# Editing a minibinder against a DUF1257 domain-containing protein

The target was a DUF1257 domain-containing protein from Cyanobacteriota.

Target sequence: MSHFSTLRSKITDAELLKASLRDLGFTVETNTEVRGMGCQRVHADIVAVLDGSYDIGWVHNEDGTYSIVADLWGVARKHNLAELMTSVNQKYAVQQTLSAVAKRPGLQNANIQVKVRG

Starting binder sequence: EEVEFTIREAKALARKLQRALKRGDKKEFERLLRKLRIKLQSMLARVGGDSEIVSELLELIQYVANKIDEAEEEEEEEQ

Computed backbone of the complex, before any changes:
Amino acid sequence: MSHFSTLRSKITDAELLKASLRDLGFTVETNTEVRGMGCQRVHADIVAVLDGSYDIGWVHNEDGTYSIVADLWGVARKHNLAELMTSVNQKYAVQQTLSAVAKRPGLQNANIQVKVRG
Amino acid sequence: EEVEFTIREAKALARKLQRALKRGDKKEFERLLRKLRIKLQSMLARVGGDSEIVSELLELIQYVANKIDEAEEEEEEEQ
């Protein structure tokens, strides 16, 4: 039986997600497999490569959101799951804010301080 | 509600799993771990983006993973 879990998320923008993952320091791959326990593999549209032979993937849903797919038991061996998910969500929110500011006239020269919220 | 009852049930399984680990009952430990893993995966698939419930489930997974690592370290020290 598969060791992969699926979690829903509110993430919708692939480019902002990839930027967020790179900003956290992960190697990001696309349209590839997520490593799980043993030889278990599952396809994802976006993959963050983690230490310890496990990855986290994001799979695009029909409603426009991404679901997270990972062998959480394997990831938990070297990472704190809650901290990791919080960090991704926080970076994504920052990327959304930066993207929104860049599209608004009159704010391009503003000194905008990026704030991390819990 | 049904999700909250299932979380209590999962926590009870985790406690049984820890007790099986402490007494060295490897067969019962593996049985309980499989049962718990299936239940937690099912719960995560159903819950959706509720961060509070998801956080509880991730912490439970983390707790169990940490207990497995602790047992591996203890076994190494005894041998």

All structures and changes in binding described here were predicted, not measured.

1. Think of D69M as a predicted upgrade to binding over the starting design. In the binder's third helix, D69 had formed a salt bridge with target R77, and M69 packed against that arginine instead. Arginine has a hydrocarbon stem beneath its charged tip, and covering it was perhaps worth more here than pairing with the charge. The edit was carried forward, and this design became the running best.

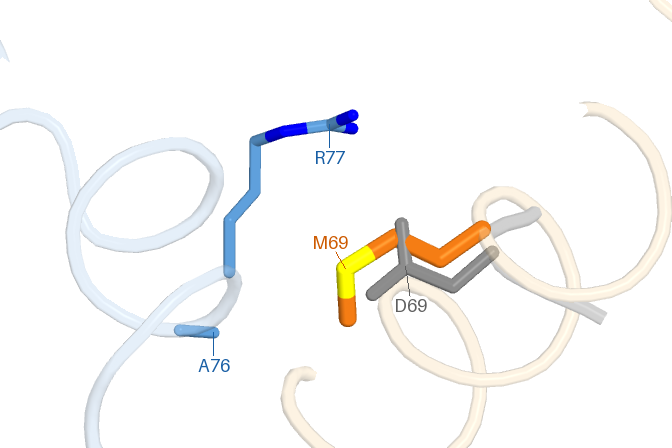
D69M beside target A76 and R77, with the old side chain gray, the new one orange and target residues blue. Only one of the repeated predictions is pictured each time, with dashes for its possible hydrogen bonds; the discussion ignores those that don't recur across predictions.

2. Q62E in the binder was expected to lower affinity for the target sharply. Q62, in the third helix, had rested against target A76 and hydrogen-bonded to the backbone of target A76 and L81. The variant could not be placed reliably on the target. Glutamate has nearly the shape of glutamine but is charged and cannot donate a hydrogen bond, which suggests that the amide mattered. Q62 stayed.

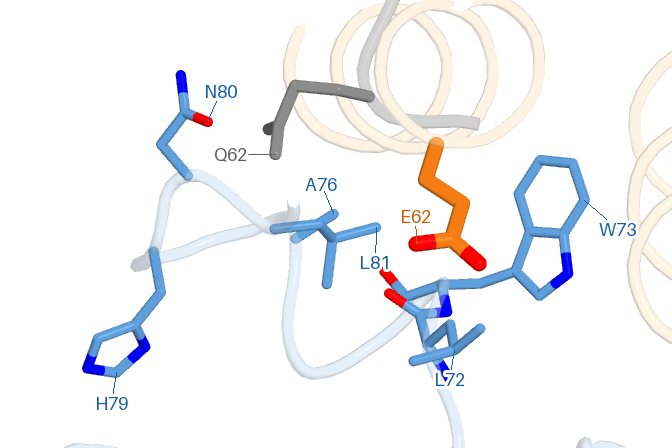
Q62E laid onto the earlier pose, near target A76, H79, N80 and L81.

3. In comparison to the running best, the binder carrying A65Y showed a large loss of predicted affinity. A65, in the third helix, had only grazed target W73 and A76, and with tyrosine no dependable binding arrangement emerged. The rigid ring may have been unable to fit the space there. The edit was dropped.

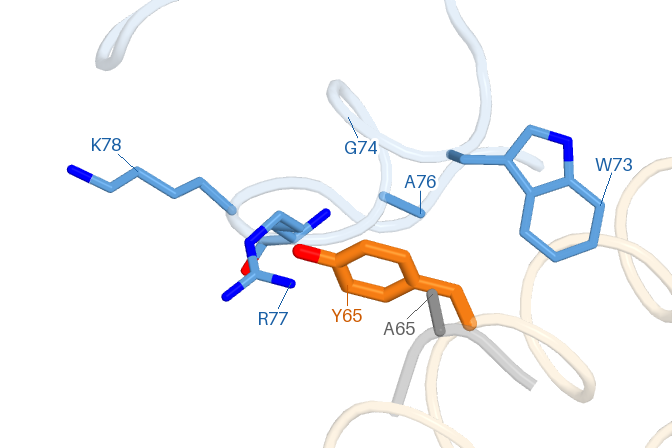
A65Y laid onto the earlier pose, near target W73, A76 and R77.

4. E72D in the binder: likely a poorer binder than the running best. E72, in the third helix, had made a salt bridge with target R77, whereas D72 kept no lasting contact with the target. Aspartate carries the same charge on a chain one carbon shorter, so it probably fell short of the arginine. E72 was retained.

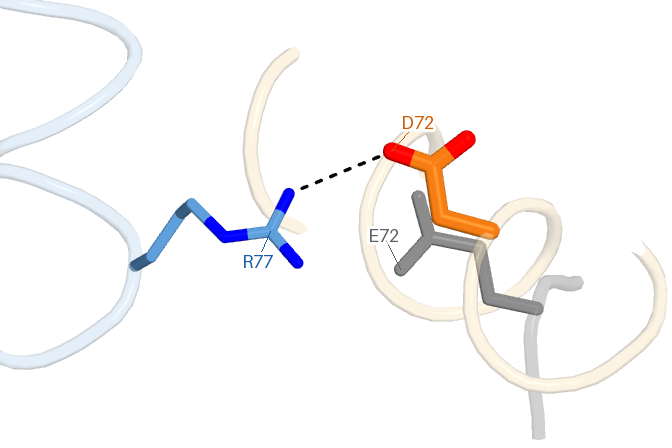
Binder edit E72D, shown with target R77.

5. Versus the running best, E72F was predicted to bind far worse. The edit removed the charge that had paired with target R77, and the binder's placement became uncertain. Since aspartate had also lost the salt bridge at a smaller cost, the bulky nonpolar ring may have added a penalty of its own. The edit was discarded.

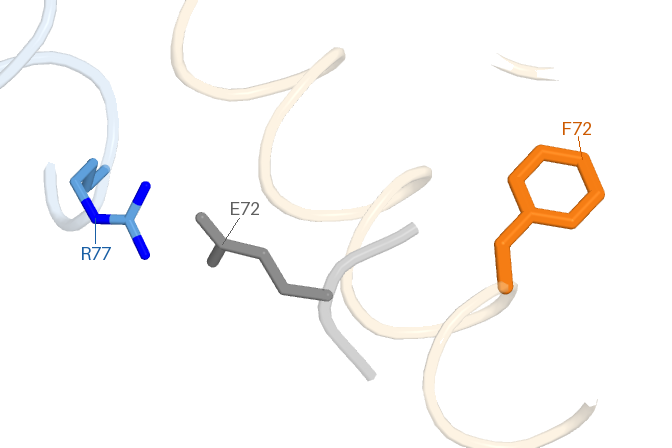
E72F laid onto the earlier pose, with target R77.

6. Think of L58K+M69L as a severe downgrade to predicted binding. In the third helix, L58 had packed against target L81, A82 and M85, and M69 against target R77. The variant gave no trustworthy model of the complex. A charged lysine facing a nonpolar patch was a plausible cause, but its effect could not be separated from that of M69L. Neither edit was kept.

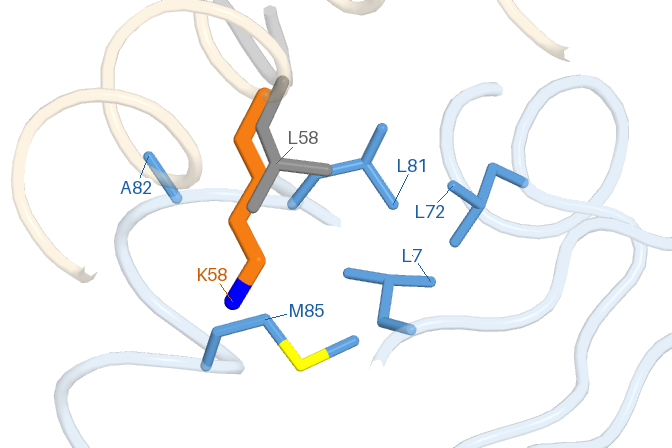
L58K laid onto the earlier pose, near target L81, A82 and M85.

7. L58R in the binder was expected to lower affinity for the target greatly. Arginine replaced the leucine that had lain against target L81, A82 and M85, and again the binder had no reliable placement. This time position 58 changed alone, supporting the inference that the patch disfavored a long, positively charged side chain. L58 stayed.

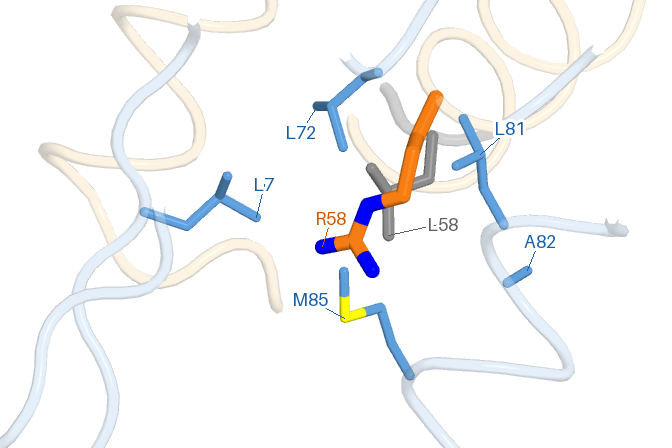
L58R laid onto the earlier pose, near target L81, A82 and M85.

8. In comparison to the running best, the binder carrying E59F showed a gain in computed affinity. E59, in the third helix, had only brushed target A82, and F59 made no consistent contact with the target, so the contacts did not explain the gain. E59F joined D69M in the running best.

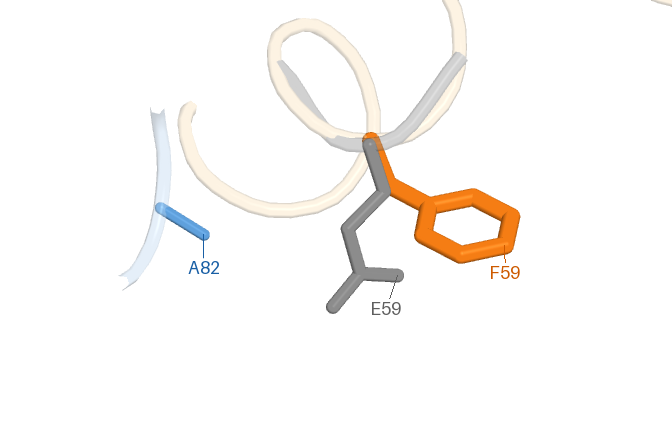
Binder edit E59F, shown with target A82.

9. I61T+I68N in the binder: predicted to be a much poorer binder than the running best. In the third helix, I61 had nestled against target L72, W73 and L81, while T61 reached only W73 and L81. Nearby, I68 had skimmed target R77, and N68 held no stable contact. Binder Q62 gained packing against target L81, and binder Q41 lost its packing against target S5. The smaller, more polar threonine may have filled the hydrophobic site poorly, although I68N could also have contributed. Both edits were dropped.

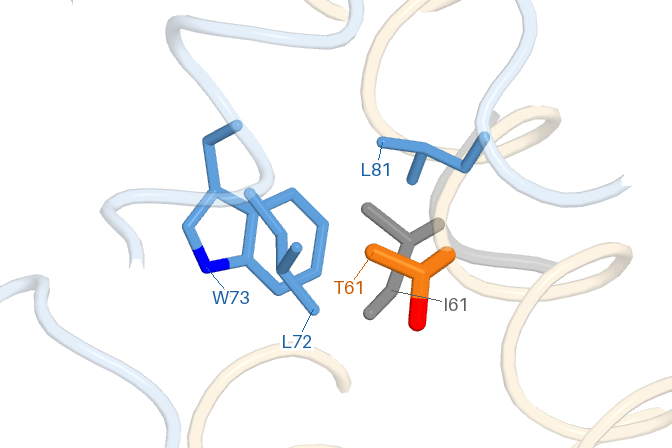
Binder edit I61T, shown with target L72, W73 and L81.

10. Versus the running best, L44I was modelled to bind far worse. This residue of the second helix packed against target L7 both before and after the edit. Elsewhere, binder L58 picked up contact with target A82, and binder Q41 lost contact with target S5. These small shifts did not readily explain so large a loss. Isoleucine branches closer to the backbone, which possibly changed how the helix sat on the target strand. L44 was retained.

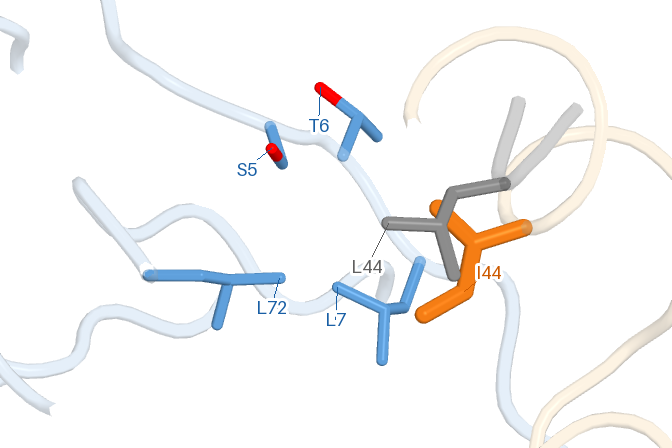
Binder edit L44I, shown with target S5, T6, L7 and L72.

11. Think of R37Q+I61F as a major downgrade to expected binding. R37, in the second helix, had lain against target M1, H3 and W73, and binder I61 against target L72, W73 and L81. The variant could not be positioned with confidence. Glutamine may have lacked the reach of arginine, or phenylalanine may have crowded its site, and the pair left the cause open. Neither edit was kept.

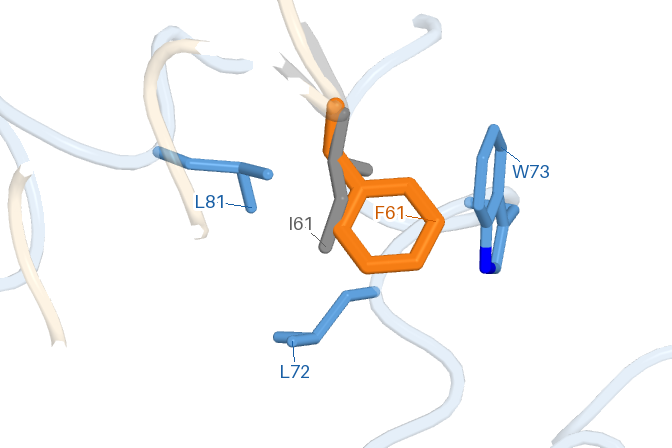
I61F laid onto the earlier pose, near target L72, W73 and L81.

12. R37Q+I61L in the binder was expected to lower affinity for the target steeply. The same two neighbors of target W73 were replaced, and the complex was again uncertain, even though leucine matches isoleucine in size. The shared R37Q was a natural suspect, but it was never tried alone, and every variant altered at position 61 had also fared badly. R37 and I61 stayed.

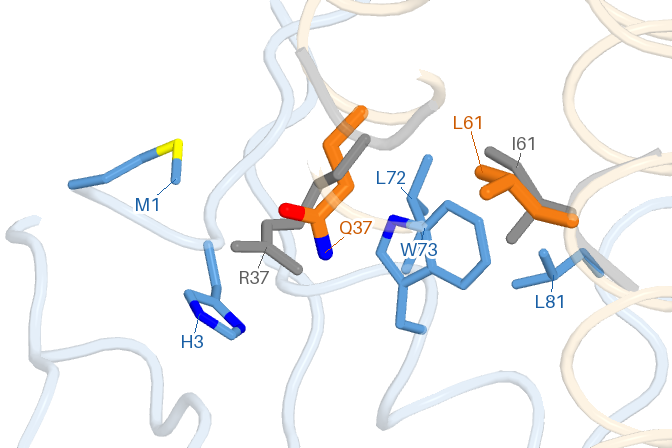
R37Q+I61L laid onto the earlier pose, near target M1, H3, L72, W73 and L81.

13. In comparison to the running best, the binder carrying V47P showed a heavy loss of predicted affinity. V47, in a binder loop, had made only glancing contact with target R8, yet the variant had no dependable placement. Proline restricts backbone angles and lacks an amide hydrogen, so it may have distorted the turn between the second and third helices. The edit was discarded.

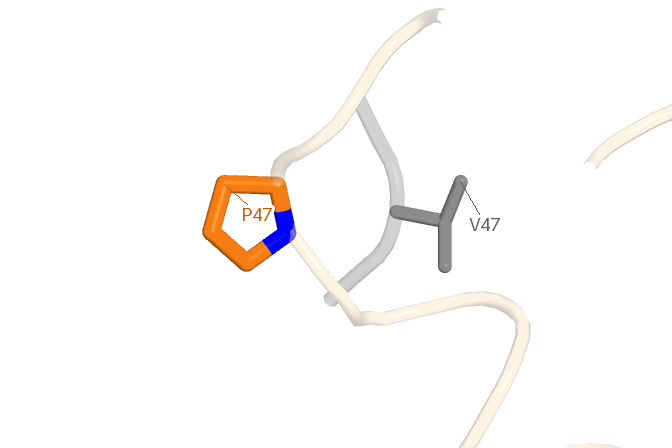
V47P laid onto the earlier pose, with no target residue near enough to draw.

14. V54Q+A65M in the binder: by prediction, likely a better binder than the running best. Both positions lay in the third helix and had made only marginal contact, V54 with target L7 and A65 with target W73 and A76. Q54 now packed against target L7 and hydrogen-bonded to the backbone of target R8, while M65 lay across target W73, A76 and R77. Binder A45 also gained a backbone hydrogen bond to target R8, binder D50 a hydrogen bond to target N89, and binder L58 packing against target L7. Flexible methionine presumably fitted where tyrosine had not, though neither edit could be credited alone. Both entered the running best.

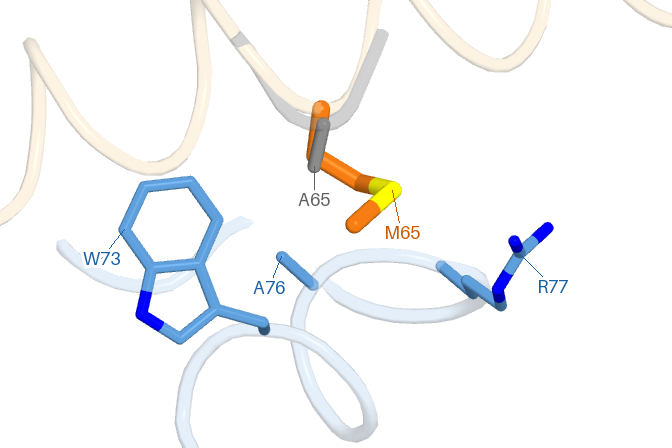
Binder edit A65M, shown with target W73, A76 and R77.

15. Versus the running best, G48D+L58V was predicted to bind about equally well. In the binder loop, G48 had scarcely met target R8, and D48 formed a salt bridge with it. The shorter V58 kept contact with target L81 and M85 but lost target L7. A gain and a loss may have cancelled, or both may have been minor. Valine, unlike lysine and arginine, kept position 58 nonpolar, which probably made it tolerable. The pair was not carried forward.

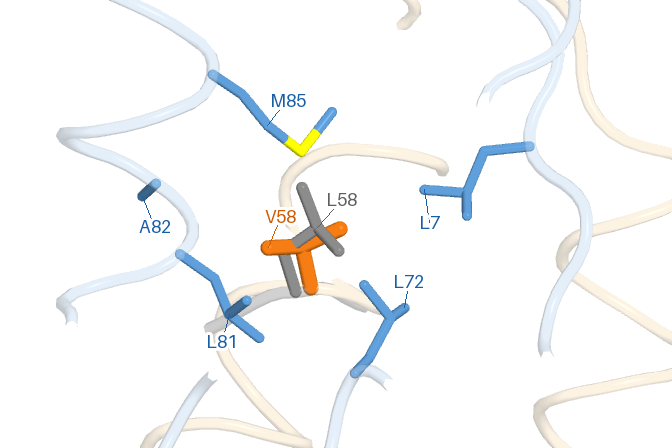
Binder edit L58V, shown with target L7, L81 and M85.

16. Think of Q41D as a downgrade to modelled binding. Q41, in the second helix, had hydrogen-bonded to the backbone of target S2 and F4 and packed against target S5. D41 instead hydrogen-bonded to target W73. Binder L33 and L36 lost their contacts with target W73, as did binder I38 with target M1. Being shorter and unable to donate hydrogen bonds, aspartate probably could not hold the start of the target chain as glutamine had. Q41 stayed.

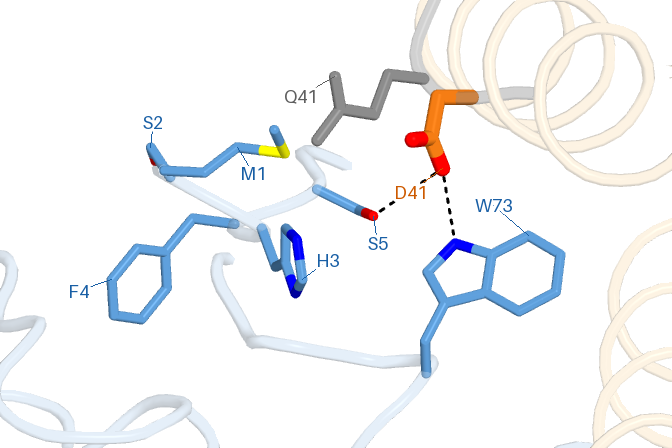
Binder edit Q41D, shown with target M1, S2, F4, S5 and W73.

The best design overall came from step 14 and carried V54Q+E59F+A65M+D69M. It was predicted to bind far better than the starting design, with a confidently modelled interface.

Final binder sequence: EEVEFTIREAKALARKLQRALKRGDKKEFERLLRKLRIKLQSMLARVGGDSEIQSELLFLIQYVMNKIMEAEEEEEEEQ

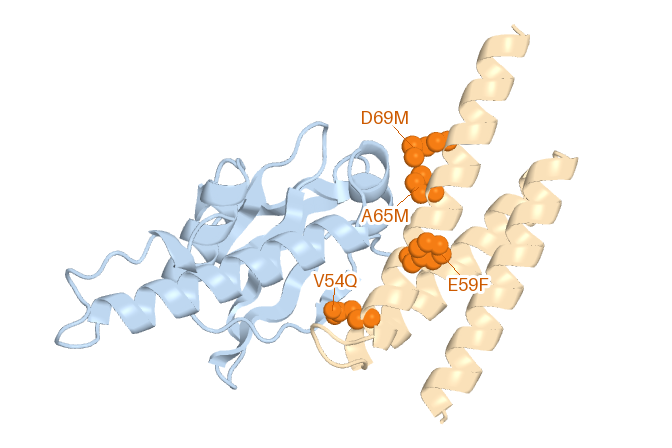
The final complex, with the target pale blue, the binder pale orange and the side chains changed from the start as orange spheres.

Against this target, the predictions favored a closely fitted nonpolar core: binder L44 on target L7, binder L58 on target L7, L81 and M85, and binder I61 on target L72, W73 and L81. Binder L33, L36, R37, L40 and V64 also surrounded target W73. Around this core, they favored glutamines at binder positions 41 and 62 to bond with the target backbone, and binder M69 and E72 to offer target R77 both packing and a charge within reach. Binder Q54 and M65 were favored as a pair, and F59 for reasons the contacts did not reveal.

The predictions disfavored acids at binder positions 41 and 62, positive charge at 58, isoleucine at 44, proline at 47, tyrosine at 65, and a shorter or aromatic side chain at 72. They also favored leaving binder R37 and I61 in place, although those were changed only in paired edits.